# Fitting a minibinder to an ArsF family protein

The surface this binder covers is a patchwork of loops and short helical stretches, with exposed backbone, a few hydrophobic side chains and charges of both signs. It belongs to a nitrophenyl compound nitroreductase subunit ArsF family protein from Bacteroidales, and the sequence shown may be just one domain. A 68-residue minibinder lies across it, using its second and third helices.

Target sequence: MKKALLMLALAMGMFSCSTKSTETQTDQAQVAENVKDHVELVYFHGKQRCITCRAIEKYSQEVVDSLVTSGVPADELTFNVVDINENEAMADSYEVIGSSLYLVKFDNGQETRDNLTEFGFGYAKNKPDVFKQGLTDKIKTALK

Starting binder: NEYIERMKEFIEEMPEEMREMREEMRMMREDFREHYEERGGPEELERRAQRMYNFFIRIYEFKRNELR

This is the structural model for those sequences.
């Protein structure tokens, strides 16, 4: 039950994870990934000169900034801009090859990726209010 | 690489009402060419070209359905 679960955690902590953190380098990703639940909006780009590509980045930044200004804690929502040419391993993990938009949720140690690229190319340039409202709604849903 | 030719044909055959998207895909194809065509072997290039072609199909279909 809950107390038995806590006892197991303490026993492992005492044995594997001594009171000092310096010897847990291989577990650093798990401890560093002991990050509270949060949402990342991730925009991938190459050498982009595409008008729609720039619109997606611009309006995505504006949506995230507006949500944080309106009260979403900055450690629960970030906008990450990723250069595909400088981050090939990440680009391969997401299977992206060009301008791409992903809404990524980290929930209790689990990562889910929602590919919004088609949505961005459909609306960001020609109907930016639809894009920004739709993106806002999608982010709010992910934050719950 | 058949997907490189498929991308070219897809862009060139795009209807006039999608002219702006055609120009944007030309830009994206040029960025693909400059970054990827000289990197990795033929299998890597084919895999990446297939991804770009499928991406073109998906954004085109989404945009066309939103216009209807």
């Amino acid at each position: 039950m809950k107390k038995a679960l806590l006892m197991l955690a303490l026993a492992m902590g005492m044995f594997s994870c001594s009171t000092k953190s310096t010897e847990t380098q291989t577990d650093q990703a798990q401890v560093a990934e002991n990050v509270k639940d949060h949402v990342e909006l991730v925009y991938f780009h190459g050498k982009q000169r595409c008008i729609t590509c720039r619109a997606i980045e611009k309006y995505s930044q504006e949506v995230v900034d507006s949500l944080v200004t309106s009260g979403v804690p900055a450690d629960e929502l970030t906008f990450n801009v990723v250069d595909i040419n400088e981050n090939e391993a990440m680009a391969d993990s997401y299977e992206v090859i060009g301008s791409s938009l992903y809404l990524v949720k980290f929930d209790n140690g689990q990562e889910t990726r929602d590919n919004l690229t088609e949505f961005g190319f459909g609306y960001a340039k020609n109907k930016p209010d639809v894009f920004k409202q739709g993106l806002t709604d999608k982010i709010k849903t992910a934050l719950k | 690489n058949e997907y490189i030719e498929r991308m070219k044909e897809f862009i060139e055959e795009m209807p006039e009402e999608m002219r702006e998207m055609r120009e944007e895909m030309r830009m994206m194809r040029e960025d693909f060419r400059e970054h990827y065509e000289e990197r990795g072997g033929p299998e890597e290039l084919e895999r990446r070209a297939q991804r770009m072609y499928n991406f073109f199909i998906r954004i085109y279909e989404f945009k066309r359905n939103e216009l209807r």

Every structure and every effect on binding here comes from computation, with nothing measured. All substitutions are in the binder, and the contacts described for them are with target residues. Each mutant is compared with the parent sequence, meaning the best design up to that point.

## Charged and aromatic contacts along both helices

The first mutant has methionine in place of Glu24 and isoleucine in place of Arg48. Glu24 packs against the target's Cys50 and Thr52, hydrogen-bonds to Thr52's side chain and backbone, and forms a salt bridge with Lys125. Arg48 pairs with Asp92 and rests on Ile97. In the model, the two substitutions seem to diminish affinity, and no reliable binding arrangement emerges. Both replace charged groups with hydrocarbon-rich ones, so either could be responsible.

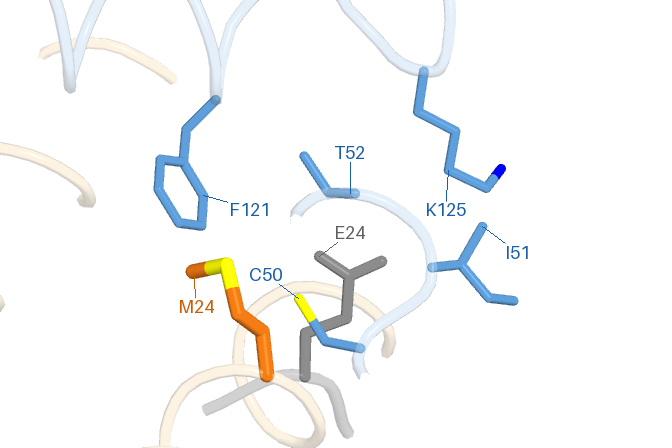
Methionine in place of Glu24 near target Cys50, Thr52 and Lys125, with the old side chain gray, the new one orange and target residues blue. These views use one predicted model apiece and draw its polar contacts as dashes; only those that persist from model to model count as bonds in the text.

Phe62 lies against the target's Glu118, Phe119, Gly122 and Tyr123. With tyrosine in its place, predicted binding should persist about unchanged. Tyr62 keeps only Glu118 and Phe119, which suggests some freedom in where the ring sits.

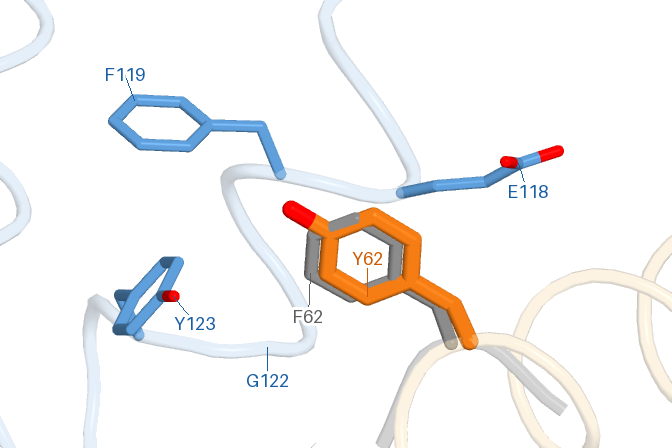
Tyrosine in place of Phe62, with target Glu118, Phe119, Gly122 and Tyr123.

Next comes lysine in place of Arg48, the partner of the target's Asp92 and Ile97. What this does to predicted binding is essentially nothing. Lysine keeps both contacts, presumably because it also offers a positive charge on a long, greasy stalk.

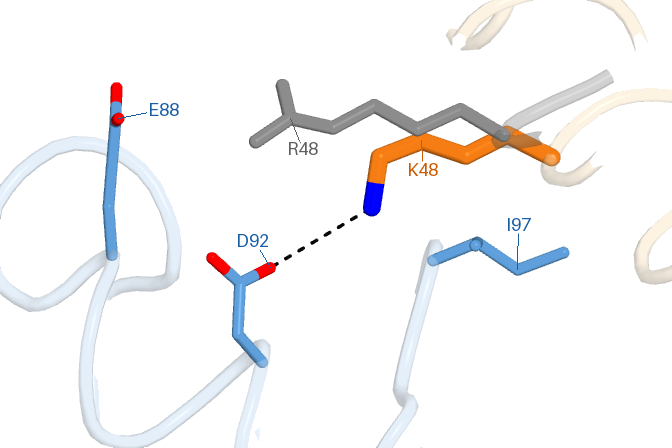
Lysine in place of Arg48, with target Glu88, Asp92 and Ile97.

Another mutant has lysine in place of Glu34, which only grazes the target's Lys47. All told, it is predicted to bind no differently. Lys34 finds no lasting contact, so the reversed charge probably faces solvent.

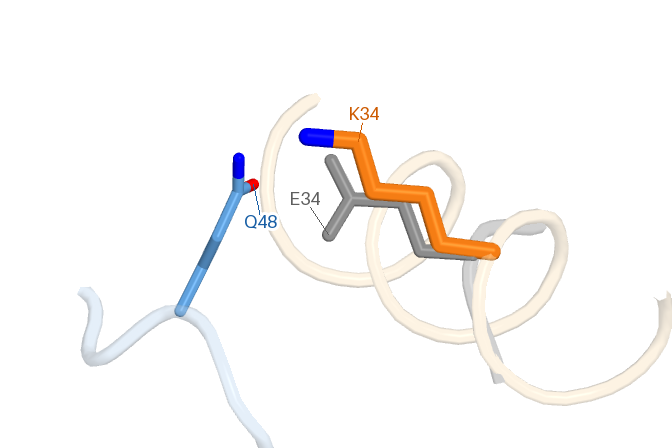
Lysine in place of Glu34 near target Gln48, with the old binder laid onto the new pose.

Histidine in place of Glu24 comes together with tryptophan in place of Arg58. Glu24 holds the target's Thr52 and Lys125, while Arg58 packs and forms a salt bridge with Glu118. Under these substitutions, the modelled interface becomes weaker, and the binder's placement is uncertain. Two charges give way to bulky rings, and their effects cannot be separated.

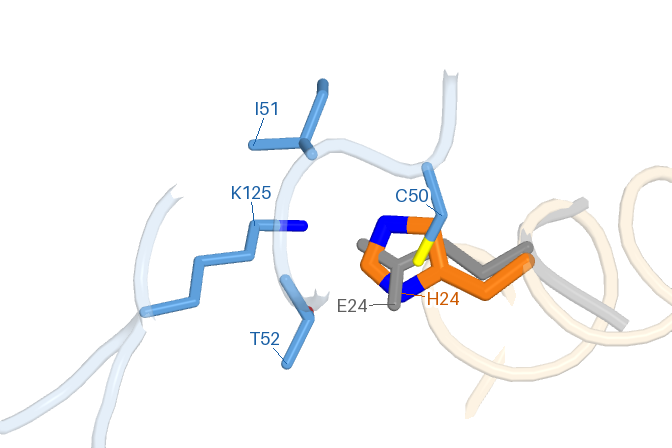
Histidine in place of Glu24, laid onto the earlier pose beside target Cys50, Ile51, Thr52 and Lys125.

Asp31 rests against the target's Lys47. With serine in its place, the affinity forecast is flat. Ser31 touches Gln48 instead. Helix 2 picks up contacts with the target's Ile84, Glu88 and Val96 while helix 3 sheds some around Glu118 and Tyr123, changes that may offset each other.

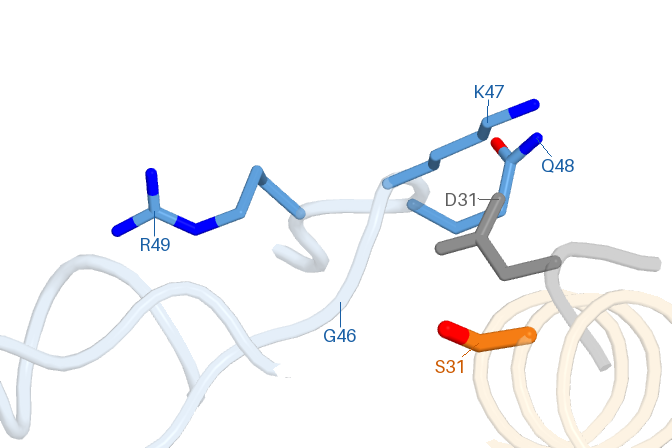
Serine in place of Asp31, with target Gly46 through Arg49.

Asparagine in place of Arg58, the partner of the target's Glu118, seems to leave predicted affinity intact. Asn58 still packs on Glu118 but forms no salt bridge, so that charge pair apparently contributes little.

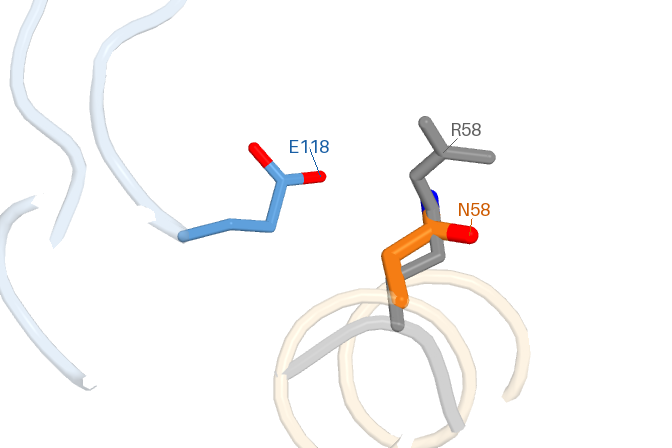
Asparagine in place of Arg58, with target Glu118.

## Helix 2 and the stretch from Gly46 to Thr52

When histidine is put in place of Asp31, next to the target's Lys47, binding is expected to weaken. The prediction settles on no dependable pose. Since little serine is tolerated here, the ring may simply be too large to fit against the loop.

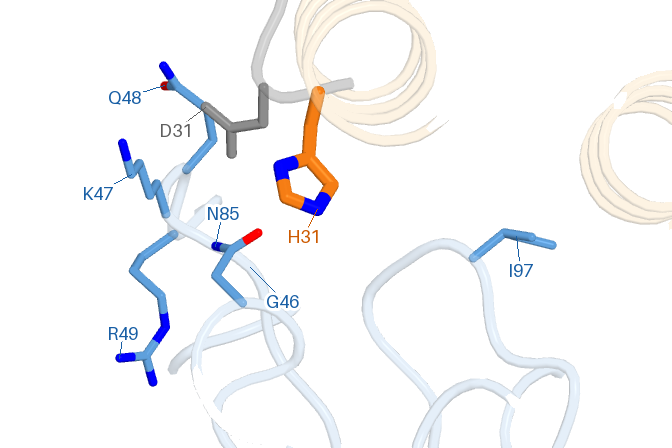
Histidine in place of Asp31, with target Gly46 through Arg49, Asn85 and Ile97.

One mutant carries only lysine in place of Glu24, the residue bonded to the target's Thr52 and Lys125. Its effect on predicted binding is a sharp reduction, with no trustworthy complex to inspect. Lysine cannot accept the hydrogen bonds that a carboxylate can, and it would bring a positive charge close to Lys125.

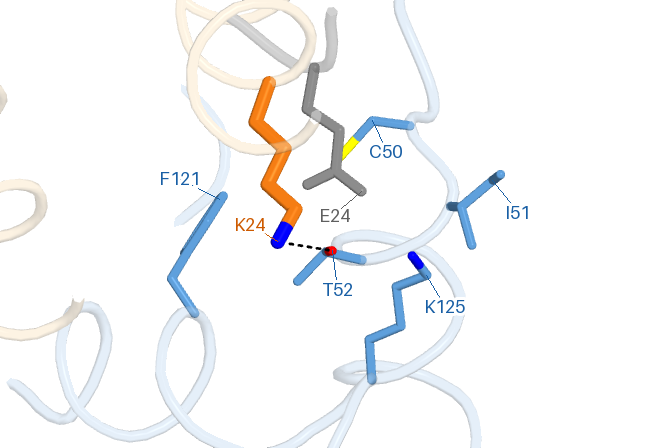
Lysine in place of Glu24, with target Cys50, Ile51, Thr52, Phe121 and Lys125.

Met27 packs against the target's Arg49 and Cys50. Overall, the mutant with glutamine in its place is computed to bind about as well as the parent sequence. Gln27 stays on Arg49 and swaps packing on Cys50 for a hydrogen bond to its backbone, apparently an even trade.

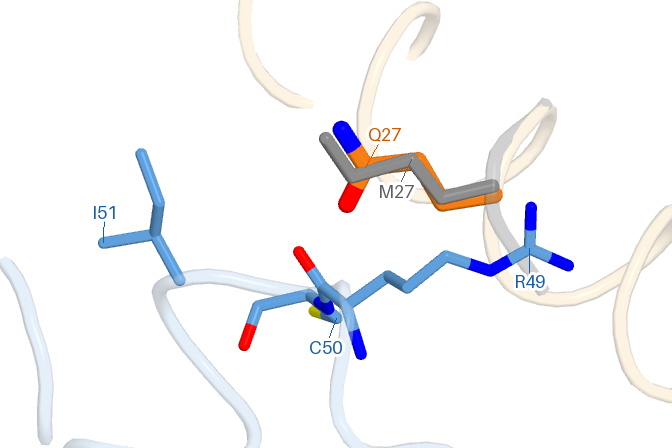
Glutamine in place of Met27, with target Arg49, Cys50 and Ile51.

Now arginine goes in place of both Glu24, at the target's Thr52 and Lys125, and Phe62, at Gly122 and Tyr123. The predicted interface becomes much weaker, and no convincing pose remains. The result echoes lysine at position 24, although losing the aromatic ring could contribute too.

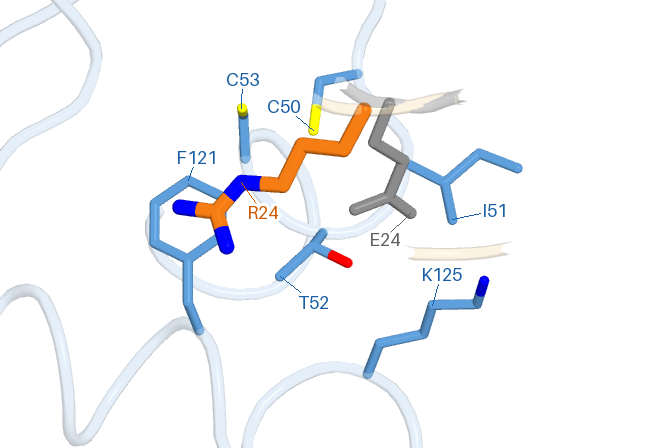
Arginine in place of Glu24, laid onto the earlier pose beside target Cys50 through Cys53, Phe121 and Lys125.

Phe32 sits on the target's Ile97. With glutamate in its place, computed affinity holds level. Glu32 merely brushes Gly46, Lys47 and Ile97, and the binder's Tyr36 also leaves Ile97. Helix 3 still covers that residue, which may explain the tolerance.

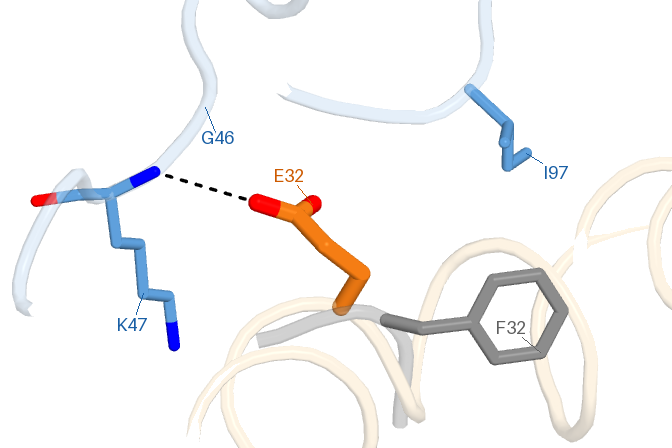
Glutamate in place of Phe32, with target Gly46, Lys47 and Ile97.

Asparagine in place of Asp31, which leans on the target's Lys47, seems to enhance affinity in the model. Asn31 packs on Gly46 and Gln48 and hydrogen-bonds to the backbone of Lys47 and Gln48. An amide can donate as well as accept hydrogen bonds, and this one probably has a reach that suits the loop better than serine's or histidine's. This mutant becomes the parent sequence.

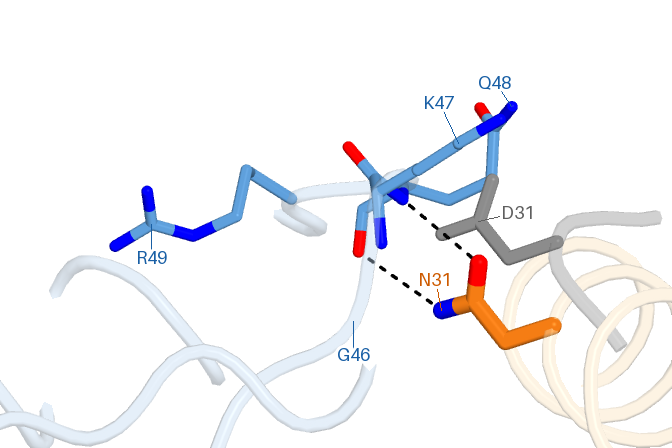
Asparagine in place of Asp31, with target Gly46 through Arg49.

In this parent, Glu24 still touches the target's Cys50, hydrogen-bonds to Thr52 and pairs with Lys125. When aspartate takes its place, predicted binding should strengthen. Asp24 gives up the salt bridge but keeps Cys50 and Thr52 and adds a hydrogen bond to the backbone of Ile51. Backbone NH groups at the start of a helix make a classic site for a carboxylate. Reaching them likely matters more than reaching Lys125, which would also fit the losses in every mutant lacking an acid here. Asp24 is carried forward.

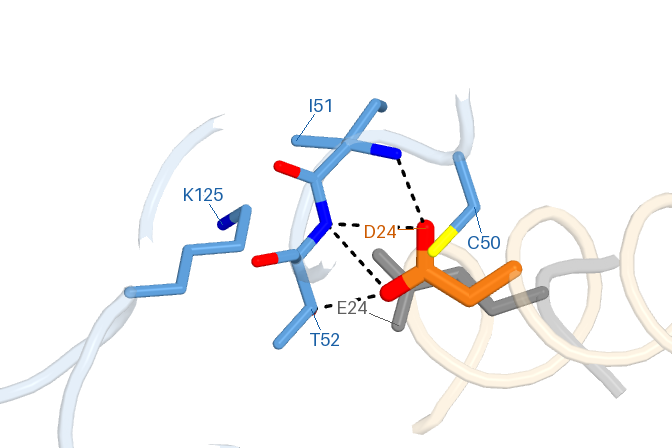
Aspartate in place of Glu24, with target Cys50, Ile51, Thr52 and Lys125.

## Around Ser99 and Phe121

The next mutant has glutamate in place of Met28 and methionine in place of Ile59, two residues that pack on the target's Phe121. What the pair does to predicted binding is improve it. Glu28 keeps Phe121 and hydrogen-bonds to both the side chain and backbone of Ser99, while Met59 touches Glu118 as well as Phe121. The new hydrogen bonds are a plausible cause, but this mutant cannot apportion credit. Both substitutions join the parent sequence.

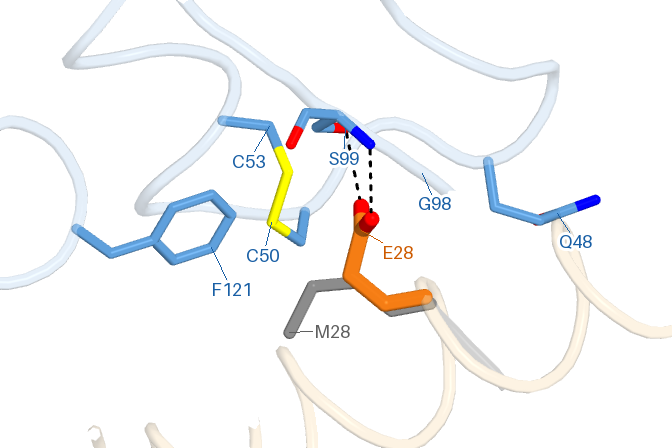
Glutamate in place of Met28, with target Gln48, Cys50, Cys53, Gly98, Ser99 and Phe121.

Methionine then goes in place of Glu28, the partner of the target's Ser99, along with tyrosine in place of Lys63, which hardly reaches Asn126. On balance, this mutant is predicted to bind more weakly. Met28 touches only Phe121, and Tyr63 stays as peripheral as the lysine. Losing the Ser99 bonds is the likelier explanation, though the tyrosine is not ruled out.

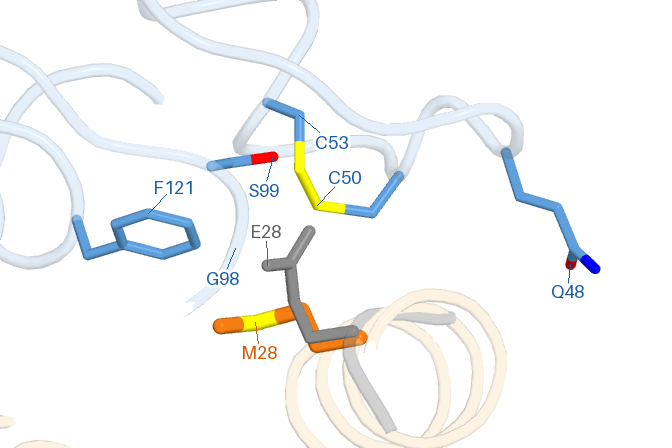
Methionine in place of Glu28, with target Gly98, Ser99, Phe121 and nearby residues.

With just lysine in place of Glu28, which meets the target's Ser99 and Phe121, the modelled interface becomes far weaker. The binder can no longer be placed with confidence. This site seems to favor a hydrogen-bond acceptor, put up with a neutral chain and reject a positive charge.

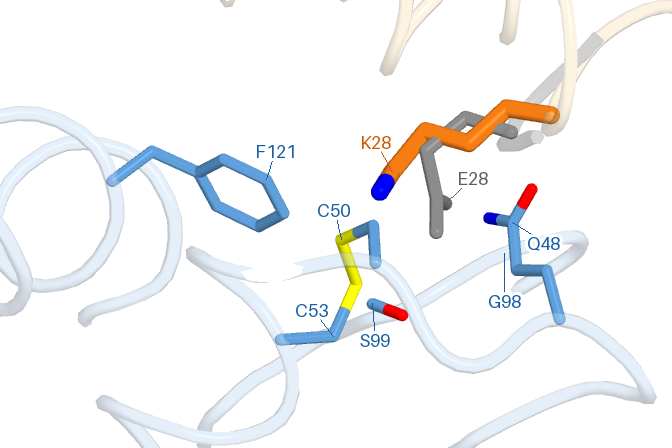
Lysine in place of Glu28, with target Cys50, Cys53, Ser99, Phe121 and nearby residues.

Met59 contacts the target's Glu118 and Phe121. With leucine in its place, the affinity prediction stays flat, so methionine remains. Leu59 keeps only Phe121, suggesting that hydrophobic cover for the ring is enough and that Glu28 supplied more of the earlier gain.

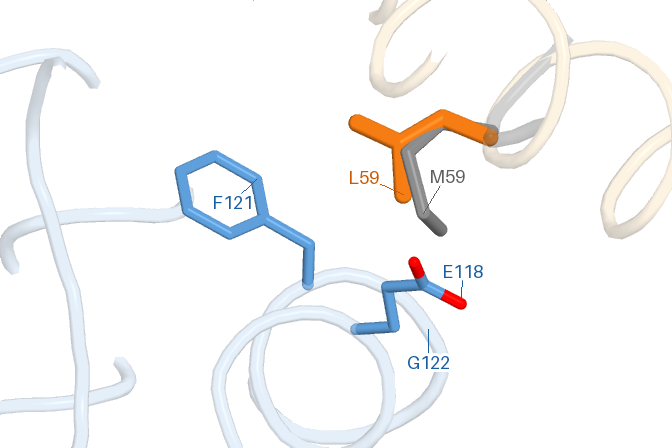
Leucine in place of Met59, with target Glu118, Phe121 and Gly122.

## The far end of helix 2

His35 packs against the target's Ile84 and Glu88 and hydrogen-bonds to Asn85. Alanine in its place appears to raise predicted affinity. Ala35 scarcely reaches Ile84 and Asn85, so its own contacts do not explain the gain. Elsewhere, the binder's Glu34 now meets Lys47 and its Arg39 meets Glu88, perhaps because removing the ring lets the helix settle. The alanine is kept.

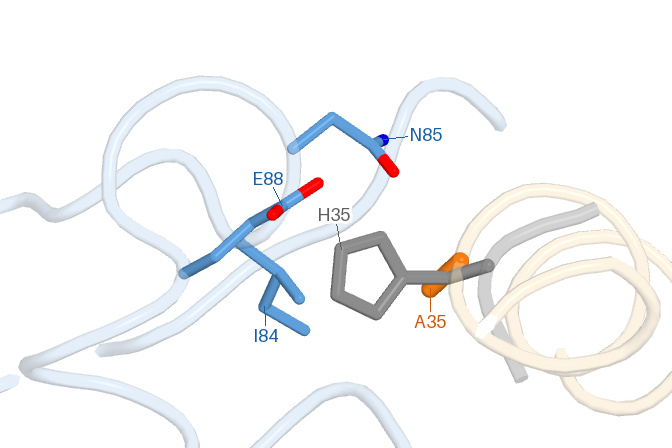
Alanine in place of His35, with target Ile84, Asn85 and Glu88.

## What this target wants

The best design overall carries Asp24, Glu28, Asn31, Ala35 and Met59. It is predicted to bind far better than the starting binder, through a confidently modelled interface.

Final binder: NEYIERMKEFIEEMPEEMREMREDMRMERENFREAYEERGGPEELERRAQRMYNFFIRMYEFKRNELR

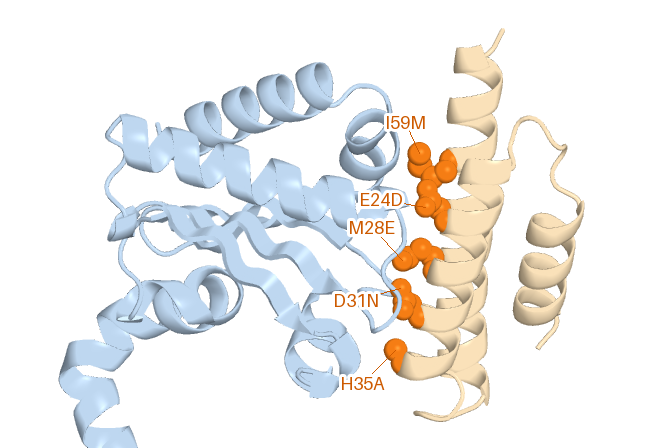
The final complex, with the target pale blue, the binder pale orange and side chains that differ from the start as orange spheres.

The predictions favor well-placed hydrogen bonds from helix 2 to the target's exposed backbone. Binder position 24 prefers a short acid for Ile51 and Thr52, position 28 a glutamate for Ser99, and position 31 a compact amide for the Lys47–Gln48 loop. At position 35, alanine does better than histidine.

Helix 3 supplies hydrophobic cover, with binder Met52 on the target's Ile97, Phe55 and Met59 on Phe121, and Phe62 on Gly122 and Tyr123. Leucine also serves at 59, tyrosine at 62, and either arginine or lysine at 48, opposite Asp92. Positions 27, 32, 34 and 58 each tolerate the one substitution tried there on its own.

Above all, the predictions argue against a positive charge at binder position 24 or 28. They also disfavor other non-acidic residues at 24 and a bulky ring at 31.